# Mutations in a nanobody against a BFD-like [2Fe-2S]-binding protein

The target is a BFD-like [2Fe-2S]-binding domain-containing protein from Planctomycetota.

Target sequence: MKPDDNLCLCFHVSRRKVEQFIRVEQPRRASELSQCFGAGTGCGWCRPFLQRLFDSSQPDSESLPEPERYQSDRQDYRQQQSGER

Starting nanobody, numbered sequentially: QVQLQESGGGTVQPGGSLKLSCSAAPEIASSIKYMGWFRQAPGQEREFVAGIQLKGGSTYYADSVKGRFTISRDNAMNAVYLQMNSVKAEDTAVYYCAARLNPRVTSDADYLFYWGQGTQVTVSS

Here is the predicted structure of the unmutated complex.
Amino acid sequence: MKPDDNLCLCFHVSRRKVEQFIRVEQPRRASELSQCFGAGTGCGWCRPFLQRLFDSSQPDSESLPEPERYQSDRQDYRQQQSGER
Amino acid sequence: QVQLQESGGGTVQPGGSLKLSCSAAPEIASSIKYMGWFRQAPGQEREFVAGIQLKGGSTYYADSVKGRFTISRDNAMNAVYLQMNSVKAEDTAVYYCAARLNPRVTSDADYLFYWGQGTQVTVSS
Repeated sequence: MKPDDNLCLCFHVSRRKVEQFIRVEQPRRASELSQCFGAGTGCGWCRPFLQRLFDSSQPDSESLPEPERYQSDRQDYRQQQSGER
Repeated sequence: QVQLQESGGGTVQPGGSLKLSCSAAPEIASSIKYMGWFRQAPGQEREFVAGIQLKGGSTYYADSVKGRFTISRDNAMNAVYLQMNSVKAEDTAVYYCAARLNPRVTSDADYLFYWGQGTQVTVSS
């Protein structure tokens, strides 16, 4: 996953925006990333990956899935999440 | 229980201006860390518009509204405003106020916002 690829697909929040938010705002919990353009507040798929970036000492070096695989796995996740409203 | 209440919605001409307000119930006002605006047009998914962190005052805007909309808060920290300038037809939507409180538990629920009921903004000629 490249910096300009979207990490939160519900709100189109790029990996770069998440990493910049972490650096600038220094959140105390991963759930505070919801303050980064609403990340993690939609379907919830990206929350484990938000947590991984939050926990990392070098978020820009974290190995995240390729966009095609990421999108496909999210579709499977959403199908399991009836009533995602 | 009404936790957040929006006001200021209405009809506005393209290129015009409108100011939305959102006030928080006293029961949650001291716990709010973040307030923002989302919107949902008919047949579309809800999208982020603007947000403000109440601690440092940092503001965030969707690219589609940057330079046209301004989020602000009052000194009492009970309310936020969305000043909408240079409005376009694509700004037509129900606008929802959202607030994030201090997390009390470590769970997926910590990502969730409190939501208002929404206020309609219609941009028409």

Every structure and every effect on binding described here is computed rather than measured.

## K33->L/D110->Y

Binder residues K33 in CDR1 and D110 in CDR3 only graze target Q35 and S31, respectively. Against the parent sequence, here the starting nanobody, K33->L/D110->Y is predicted to make a poorer binder. The mutant cannot be placed reliably on the target, which the slight original contacts do not explain.

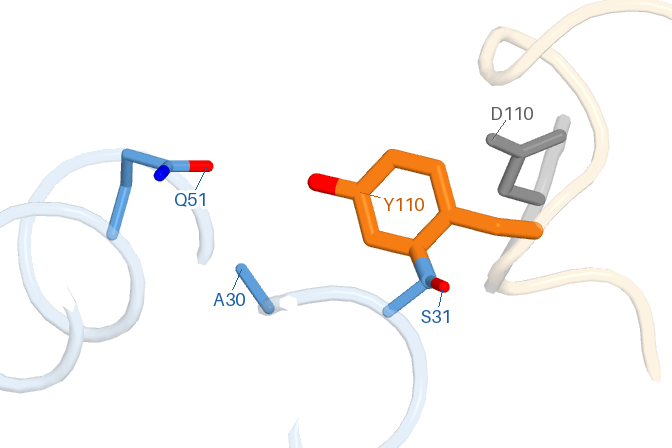
D110->Y near target A30, S31 and Q51, with the old side chain gray, the new one orange and target residues blue. Only one of the repeated predictions is pictured each time, with dashes for its possible hydrogen bonds; the discussion ignores those that don't recur across predictions.

## R100->K

In CDR3, R100 hydrogen-bonds to target S34 and S31, including the S31 backbone, and lies against S31, E32 and Q35. Relative to the parent sequence, R100->K seems to disfavor complex formation in the prediction. No dependable binding mode emerges. Lysine keeps the charge, so the placement of hydrogen-bonding groups probably matters more.

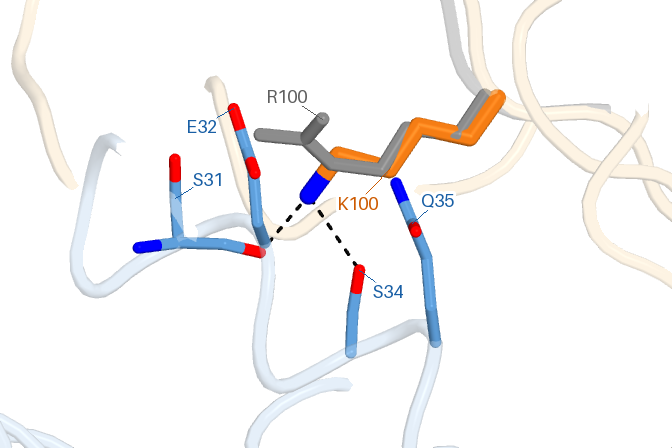
R100->K beside target S31, E32, S34 and Q35.

## D108->E

Binder D108 rests against target R47 and forms a salt bridge with it. For D108->E, the computed consequence for binding is essentially no difference, and the parent sequence stays. The longer glutamate hardly meets R47, suggesting that this bridge contributes little.

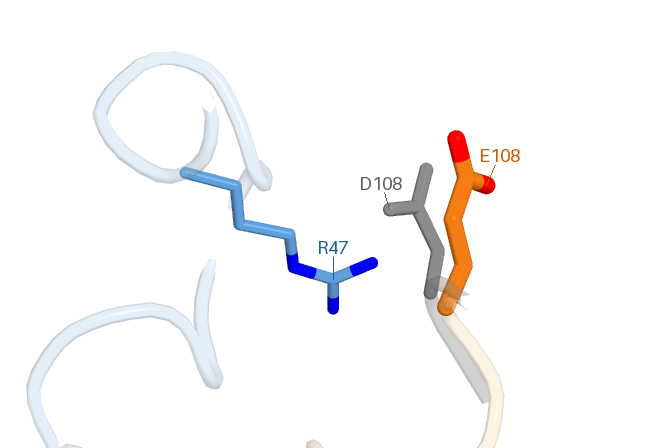
D108->E beside target R47.

## Y34->M/Y60->D

Binder Y34 touches target Q35, while Y60 in CDR2 lies across target F21, E25 and F37 and hydrogen-bonds to E25. Y34->M/Y60->D is predicted to bind less well than the parent sequence. Its placement is uncertain. Aspartate would replace an aromatic surface with a negative charge near E25, although either mutation could be responsible.

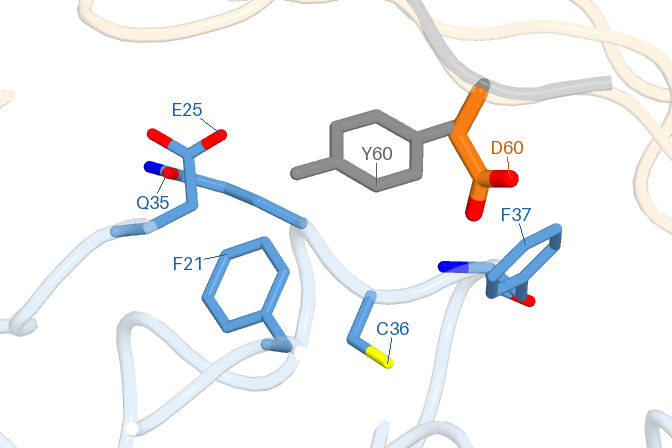
Y60->D laid onto the parent's pose, with target F21, E25, Q35 and F37.

## R100->N

This mutation shortens the binder side chain that reaches target S31, E32, S34 and Q35. R100->N is expected to disfavor complex formation relative to the parent sequence. No convincing complex is found. Asparagine can form hydrogen bonds, but may be too short to reach the S31 backbone.

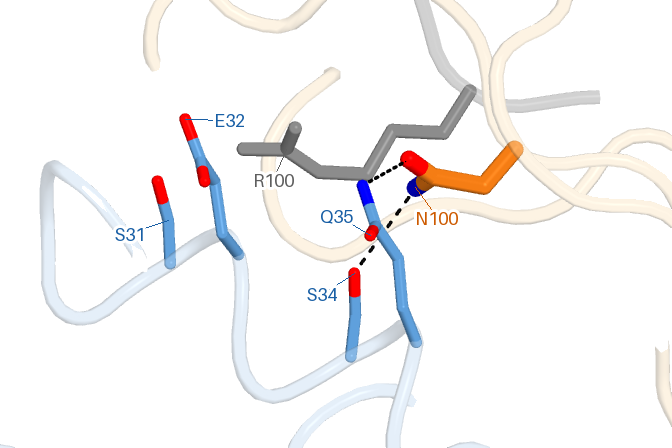
R100->N with target S31, E32, S34 and Q35.

## Y60->E

Y60->E alone replaces the binder ring that contacts target F21, E25 and F37. Its predicted consequence for complex formation is a loss. The mutant has no well-defined pose, but a carboxylate is plausibly a poor neighbor for two phenylalanines and another glutamate.

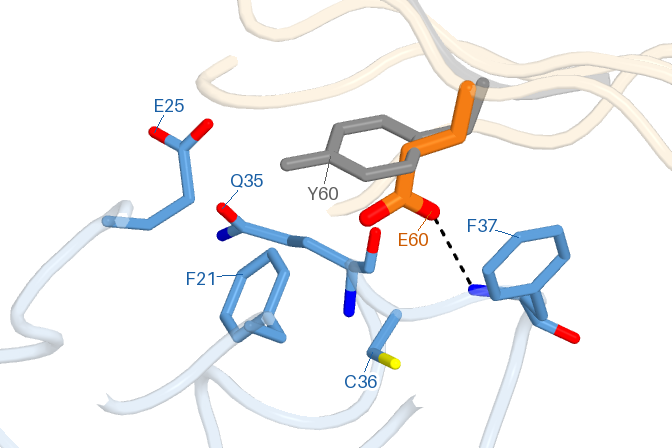
Y60->E among target F21, E25, Q35 and F37.

## Y34->S/Q53->A

Binder Y34 and Q53 both lean on target Q35, and Q53 hydrogen-bonds to it. Against the parent sequence, Y34->S/Q53->A is modelled as a weaker binder. Its contacts cannot be assigned with confidence. Two small side chains probably leave Q35 poorly covered, though their effects cannot be separated.

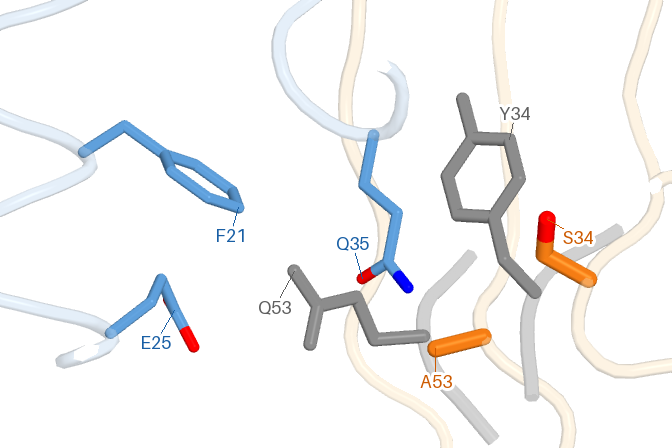
Y34->S/Q53->A near target F21, E25 and Q35.

## Q53->R

Q53, in CDR2, has target Q35 as its sole partner. Relative to the parent sequence, Q53->R is predicted to favor complex formation strongly. Arginine preserves the Q35 contacts, lies along target F21 and E25, and forms salt bridges with E25 and E32. Its length and broad, positive guanidinium group appear well matched to this pair of acids. The mutant becomes the parent sequence.

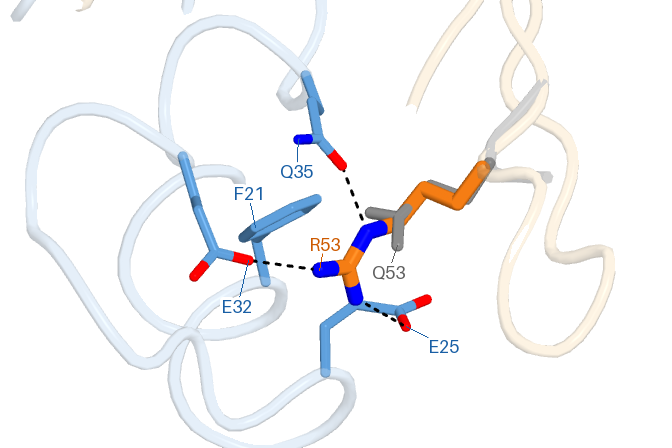
Q53->R among target F21, E25, E32 and Q35.

## S58->Q

Also in CDR2, S58 hydrogen-bonds to target E25. The computed effect of S58->Q on binding is a large loss. No reliable pose results. With binder R53 and Y60 also gathered around E25, there may be room only for a small hydrogen-bond donor.

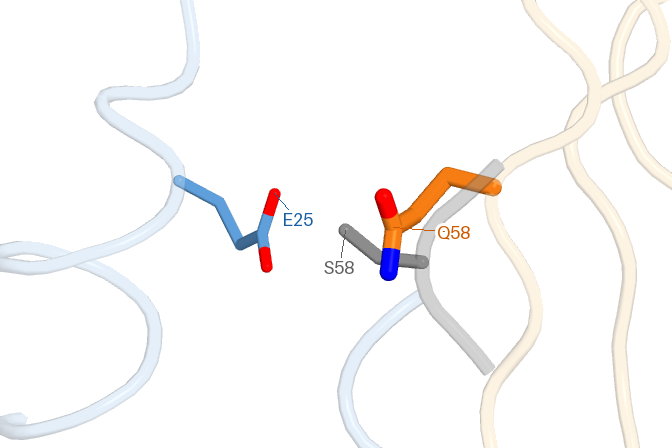
S58->Q beside target E25.

## Y111->H

Y111 in CDR3 nestles among target A30, S31, G40, R47 and L50 and hydrogen-bonds to the A30 backbone. Y111->H is predicted to leave the nanobody a far poorer binder than the parent sequence. The binding mode is unresolved, but a smaller, more polar ring probably fills this partly hydrophobic site badly.

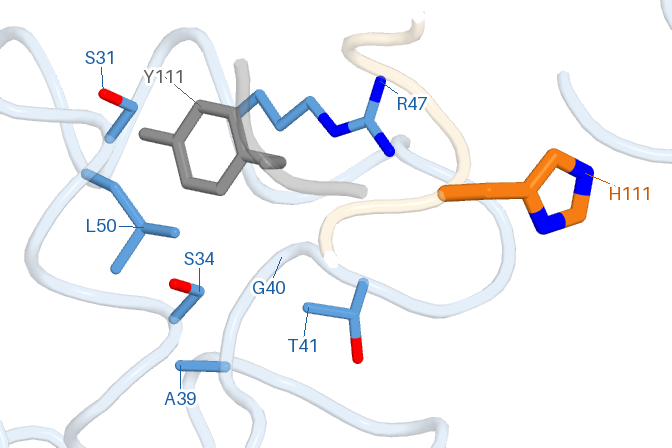
Y111->H laid onto the parent's pose, with target S31, S34, G40, R47 and L50.

## F113->L

F113, further along CDR3, covers target S34 and T41. In the prediction, F113->L strongly disfavors complex formation. Leucine only brushes both residues, and binder D108 loses its packing and backbone hydrogen bond with target R47. The ring may therefore support the loop as well as supply contact surface.

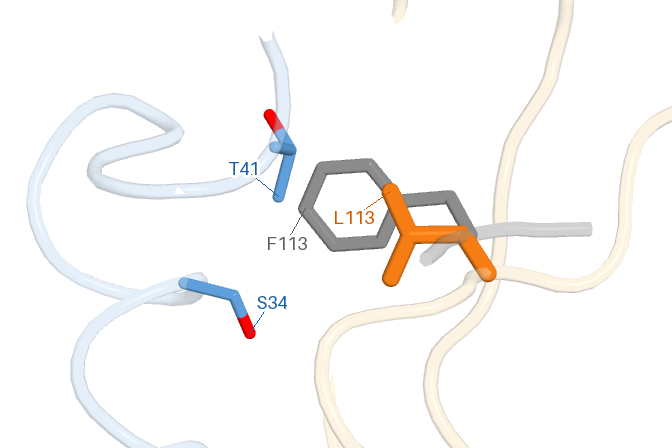
F113->L beside target S34 and T41.

## Y60->M/Y111->Q

This mutant replaces two binder tyrosines, Y60 against target F21, E25 and F37, and Y111 in the site around target A30 and L50. The expected consequence for binding is a large loss. No trustworthy pose remains. Flexible chains probably substitute poorly for broad rings, but the share of each mutation is unknown.

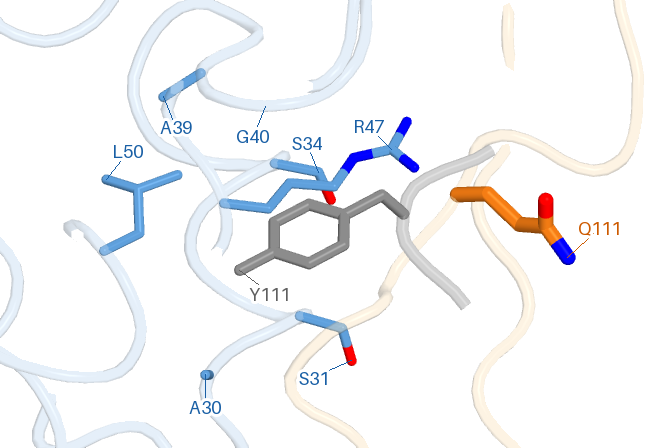
Y111->Q laid onto the parent's pose, with target A30, S31, G40, R47 and L50.

## R100->N/D108->Y

Binder R100 hydrogen-bonds to target S31 and S34, while binder D108 pairs with target R47. Against the parent sequence, R100->N/D108->Y is predicted to make a much poorer binder. Its position on the target is uncertain. R100->N was already unfavorable alone, so the result does not show that the R47 salt bridge is essential.

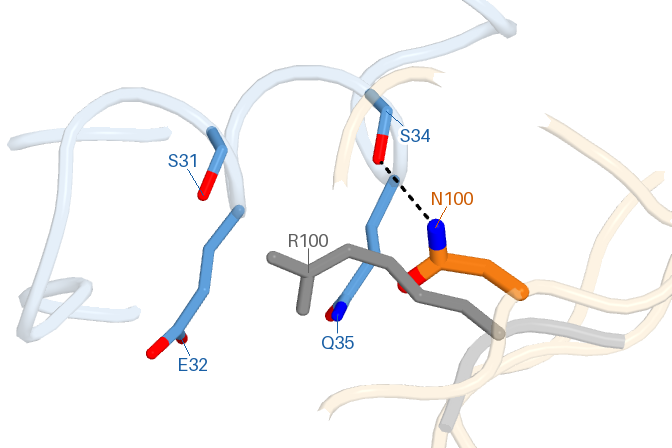
R100->N near target S31, E32, S34 and Q35.

## R100->L

R100->L puts a nonpolar side chain where the binder meets target S31, E32 and S34. It is expected to disfavor complex formation relative to the parent sequence. Leucine touches only S34. Binder Y111 gains contact with S34 while F113 loses it, and framework F38 parts from target G38. The missing hydrogen bonds are the likely cost.

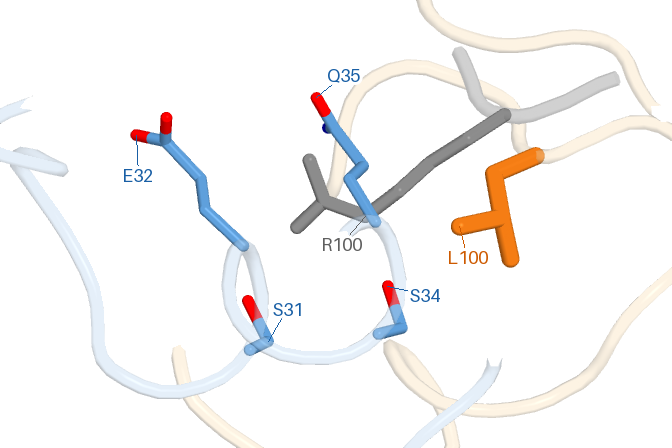
R100->L with target S31, E32, S34 and Q35.

## S58->T/Y60->L

Binder S58 and Y60 both hydrogen-bond to target E25, and Y60 also meets target F21 and F37. For S58->T/Y60->L, the modelled result is a large loss of binding. Threonine scarcely reaches E25, leucine retains only F37, and binder R53 loses its F21 contact and its bridge to target E32. These CDR2 residues seem to work as a unit.

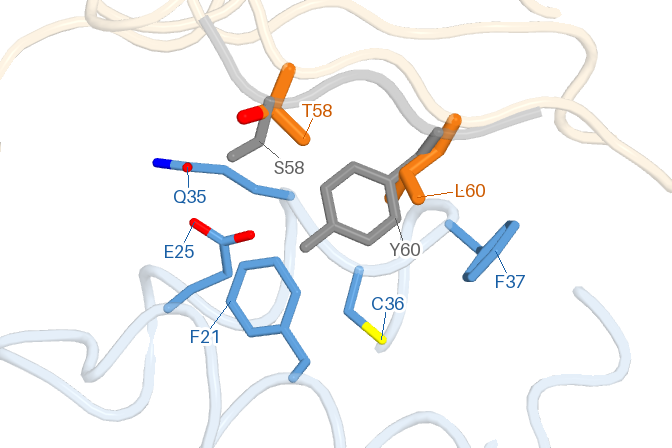
S58->T/Y60->L among target F21, E25, Q35 and F37.

## D110->A/Y111->W

Binder D110 skims target S31, while Y111 occupies the site lined by target A30, S31, G40, R47 and L50. Against the parent sequence, D110->A/Y111->W is predicted to make a better binder. Alanine stays peripheral, and tryptophan keeps the tyrosine's neighbors and adds target L33. The hydrogen bond to A30 disappears, as does the backbone bond between binder D108 and R47. Greater hydrophobic contact plausibly outweighs these losses, although neither mutation is tested alone. Both join the parent sequence.

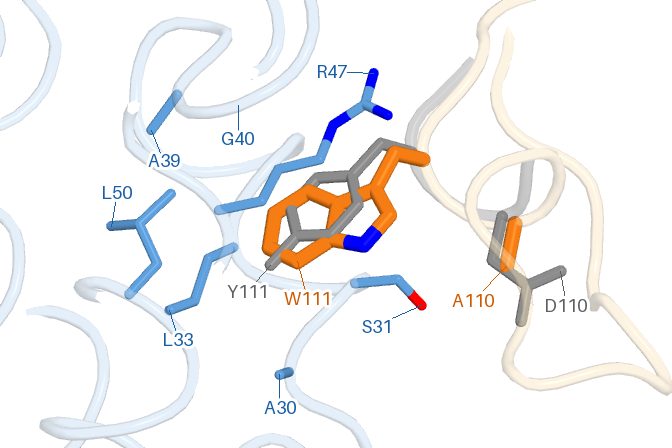
D110->A/Y111->W with target A30, S31, L33, G40, R47 and L50.

## R53->K

Binder R53 bridges target E25 and E32 and also contacts F21 and Q35. R53->K is computed to disfavor complex formation sharply. Lysine keeps only the E25 salt bridge, and binder Y60 no longer packs against E25. Charge alone seems insufficient without the guanidinium group's ability to engage several partners.

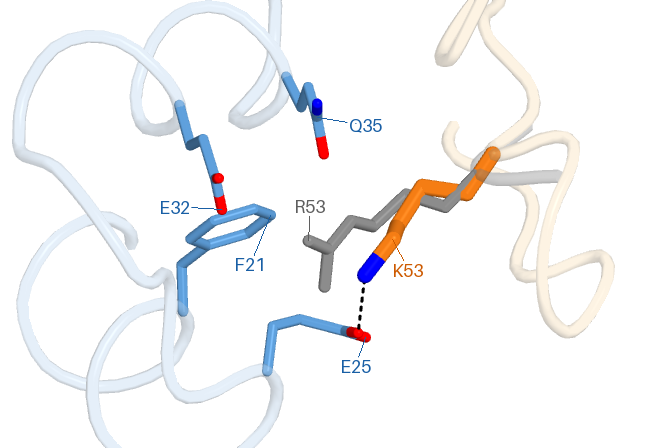
R53->K among target F21, E25, E32 and Q35.

## F113->L

In the current parent sequence, binder F113 touches target S34, G38 and T41. The predicted consequence of F113->L for binding is again a loss. Leucine holds only T41, supporting the inference that spanning this patch takes a wider ring.

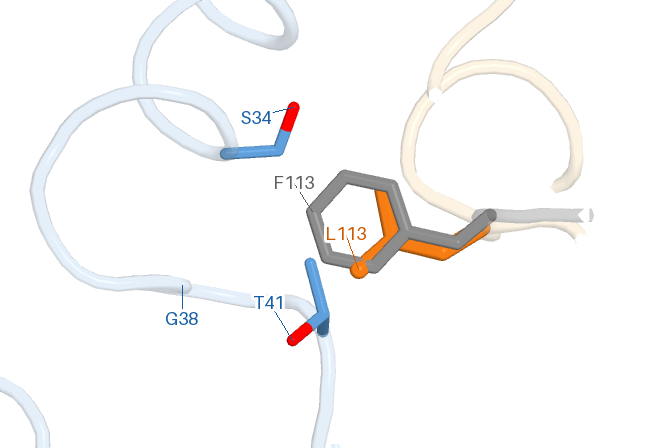
F113->L beside target S34, G38 and T41.

## R100->Q

Binder R100 hydrogen-bonds to target S31 and S34 and lies against S31, E32 and Q35. Against the parent sequence, R100->Q is predicted to give a better binder, and it is carried forward. Glutamine keeps the bond to the S31 backbone and makes one to Q35. Binder W111 gains a backbone hydrogen bond with S34 but leaves target G40, and binder R53 stops packing against Q35. Glutamine may combine reach and polar geometry in a way that lysine, asparagine and leucine do not, though those were tried in earlier parent sequences.

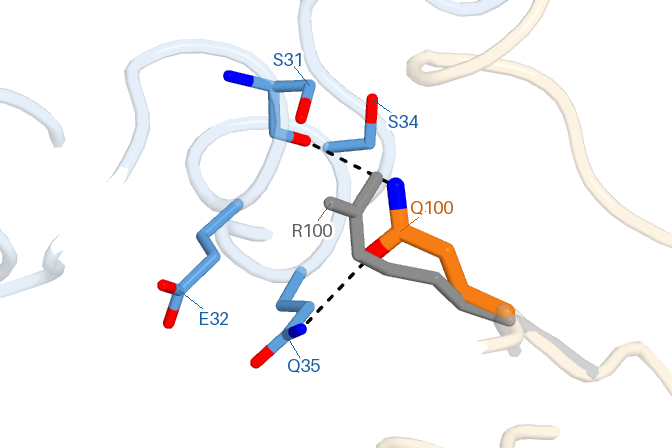
R100->Q with target S31, E32, S34 and Q35.

## The resulting design and the target's preferences

The best design carries Q53->R/R100->Q/D110->A/Y111->W. It is predicted to bind far better than the starting nanobody, with moderate confidence in the modelled interface.

Final sequence: QVQLQESGGGTVQPGGSLKLSCSAAPEIASSIKYMGWFRQAPGQEREFVAGIRLKGGSTYYADSVKGRFTISRDNAMNAVYLQMNSVKAEDTAVYYCAAQLNPRVTSDAAWLFYWGQGTQVTVSS

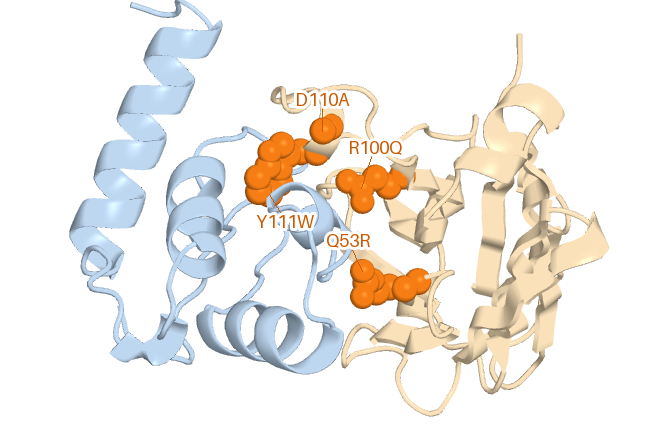
The whole final complex, with the target pale blue, the binder pale orange and the mutated side chains as orange spheres.

In CDR2, the predictions favor a cluster around target E25: arginine at binder position 53 to reach both E25 and E32, a small serine at 58, and tyrosine at 60 to add a hydrogen bond while covering target F21 and F37. In CDR3, they favor glutamine at 100 for the target's S31 backbone and Q35, a large aromatic at 111 (best as tryptophan alongside binder A110) against target L33 and L50, and phenylalanine at 113 over target S34, G38 and T41. Framework F38 and F48 meet target F11 and F37, respectively, but their importance is untested, while binder position 108 tolerates glutamate.

The predictions argue against lysine in place of arginine at 53, larger residues at 58, acids at 60, lysine, asparagine or leucine at 100, and smaller replacements for the rings at 60, 111 and 113. On this surface, preserving charge or hydrophobicity appears insufficient unless the side chain also has the reach and shape to meet its partners.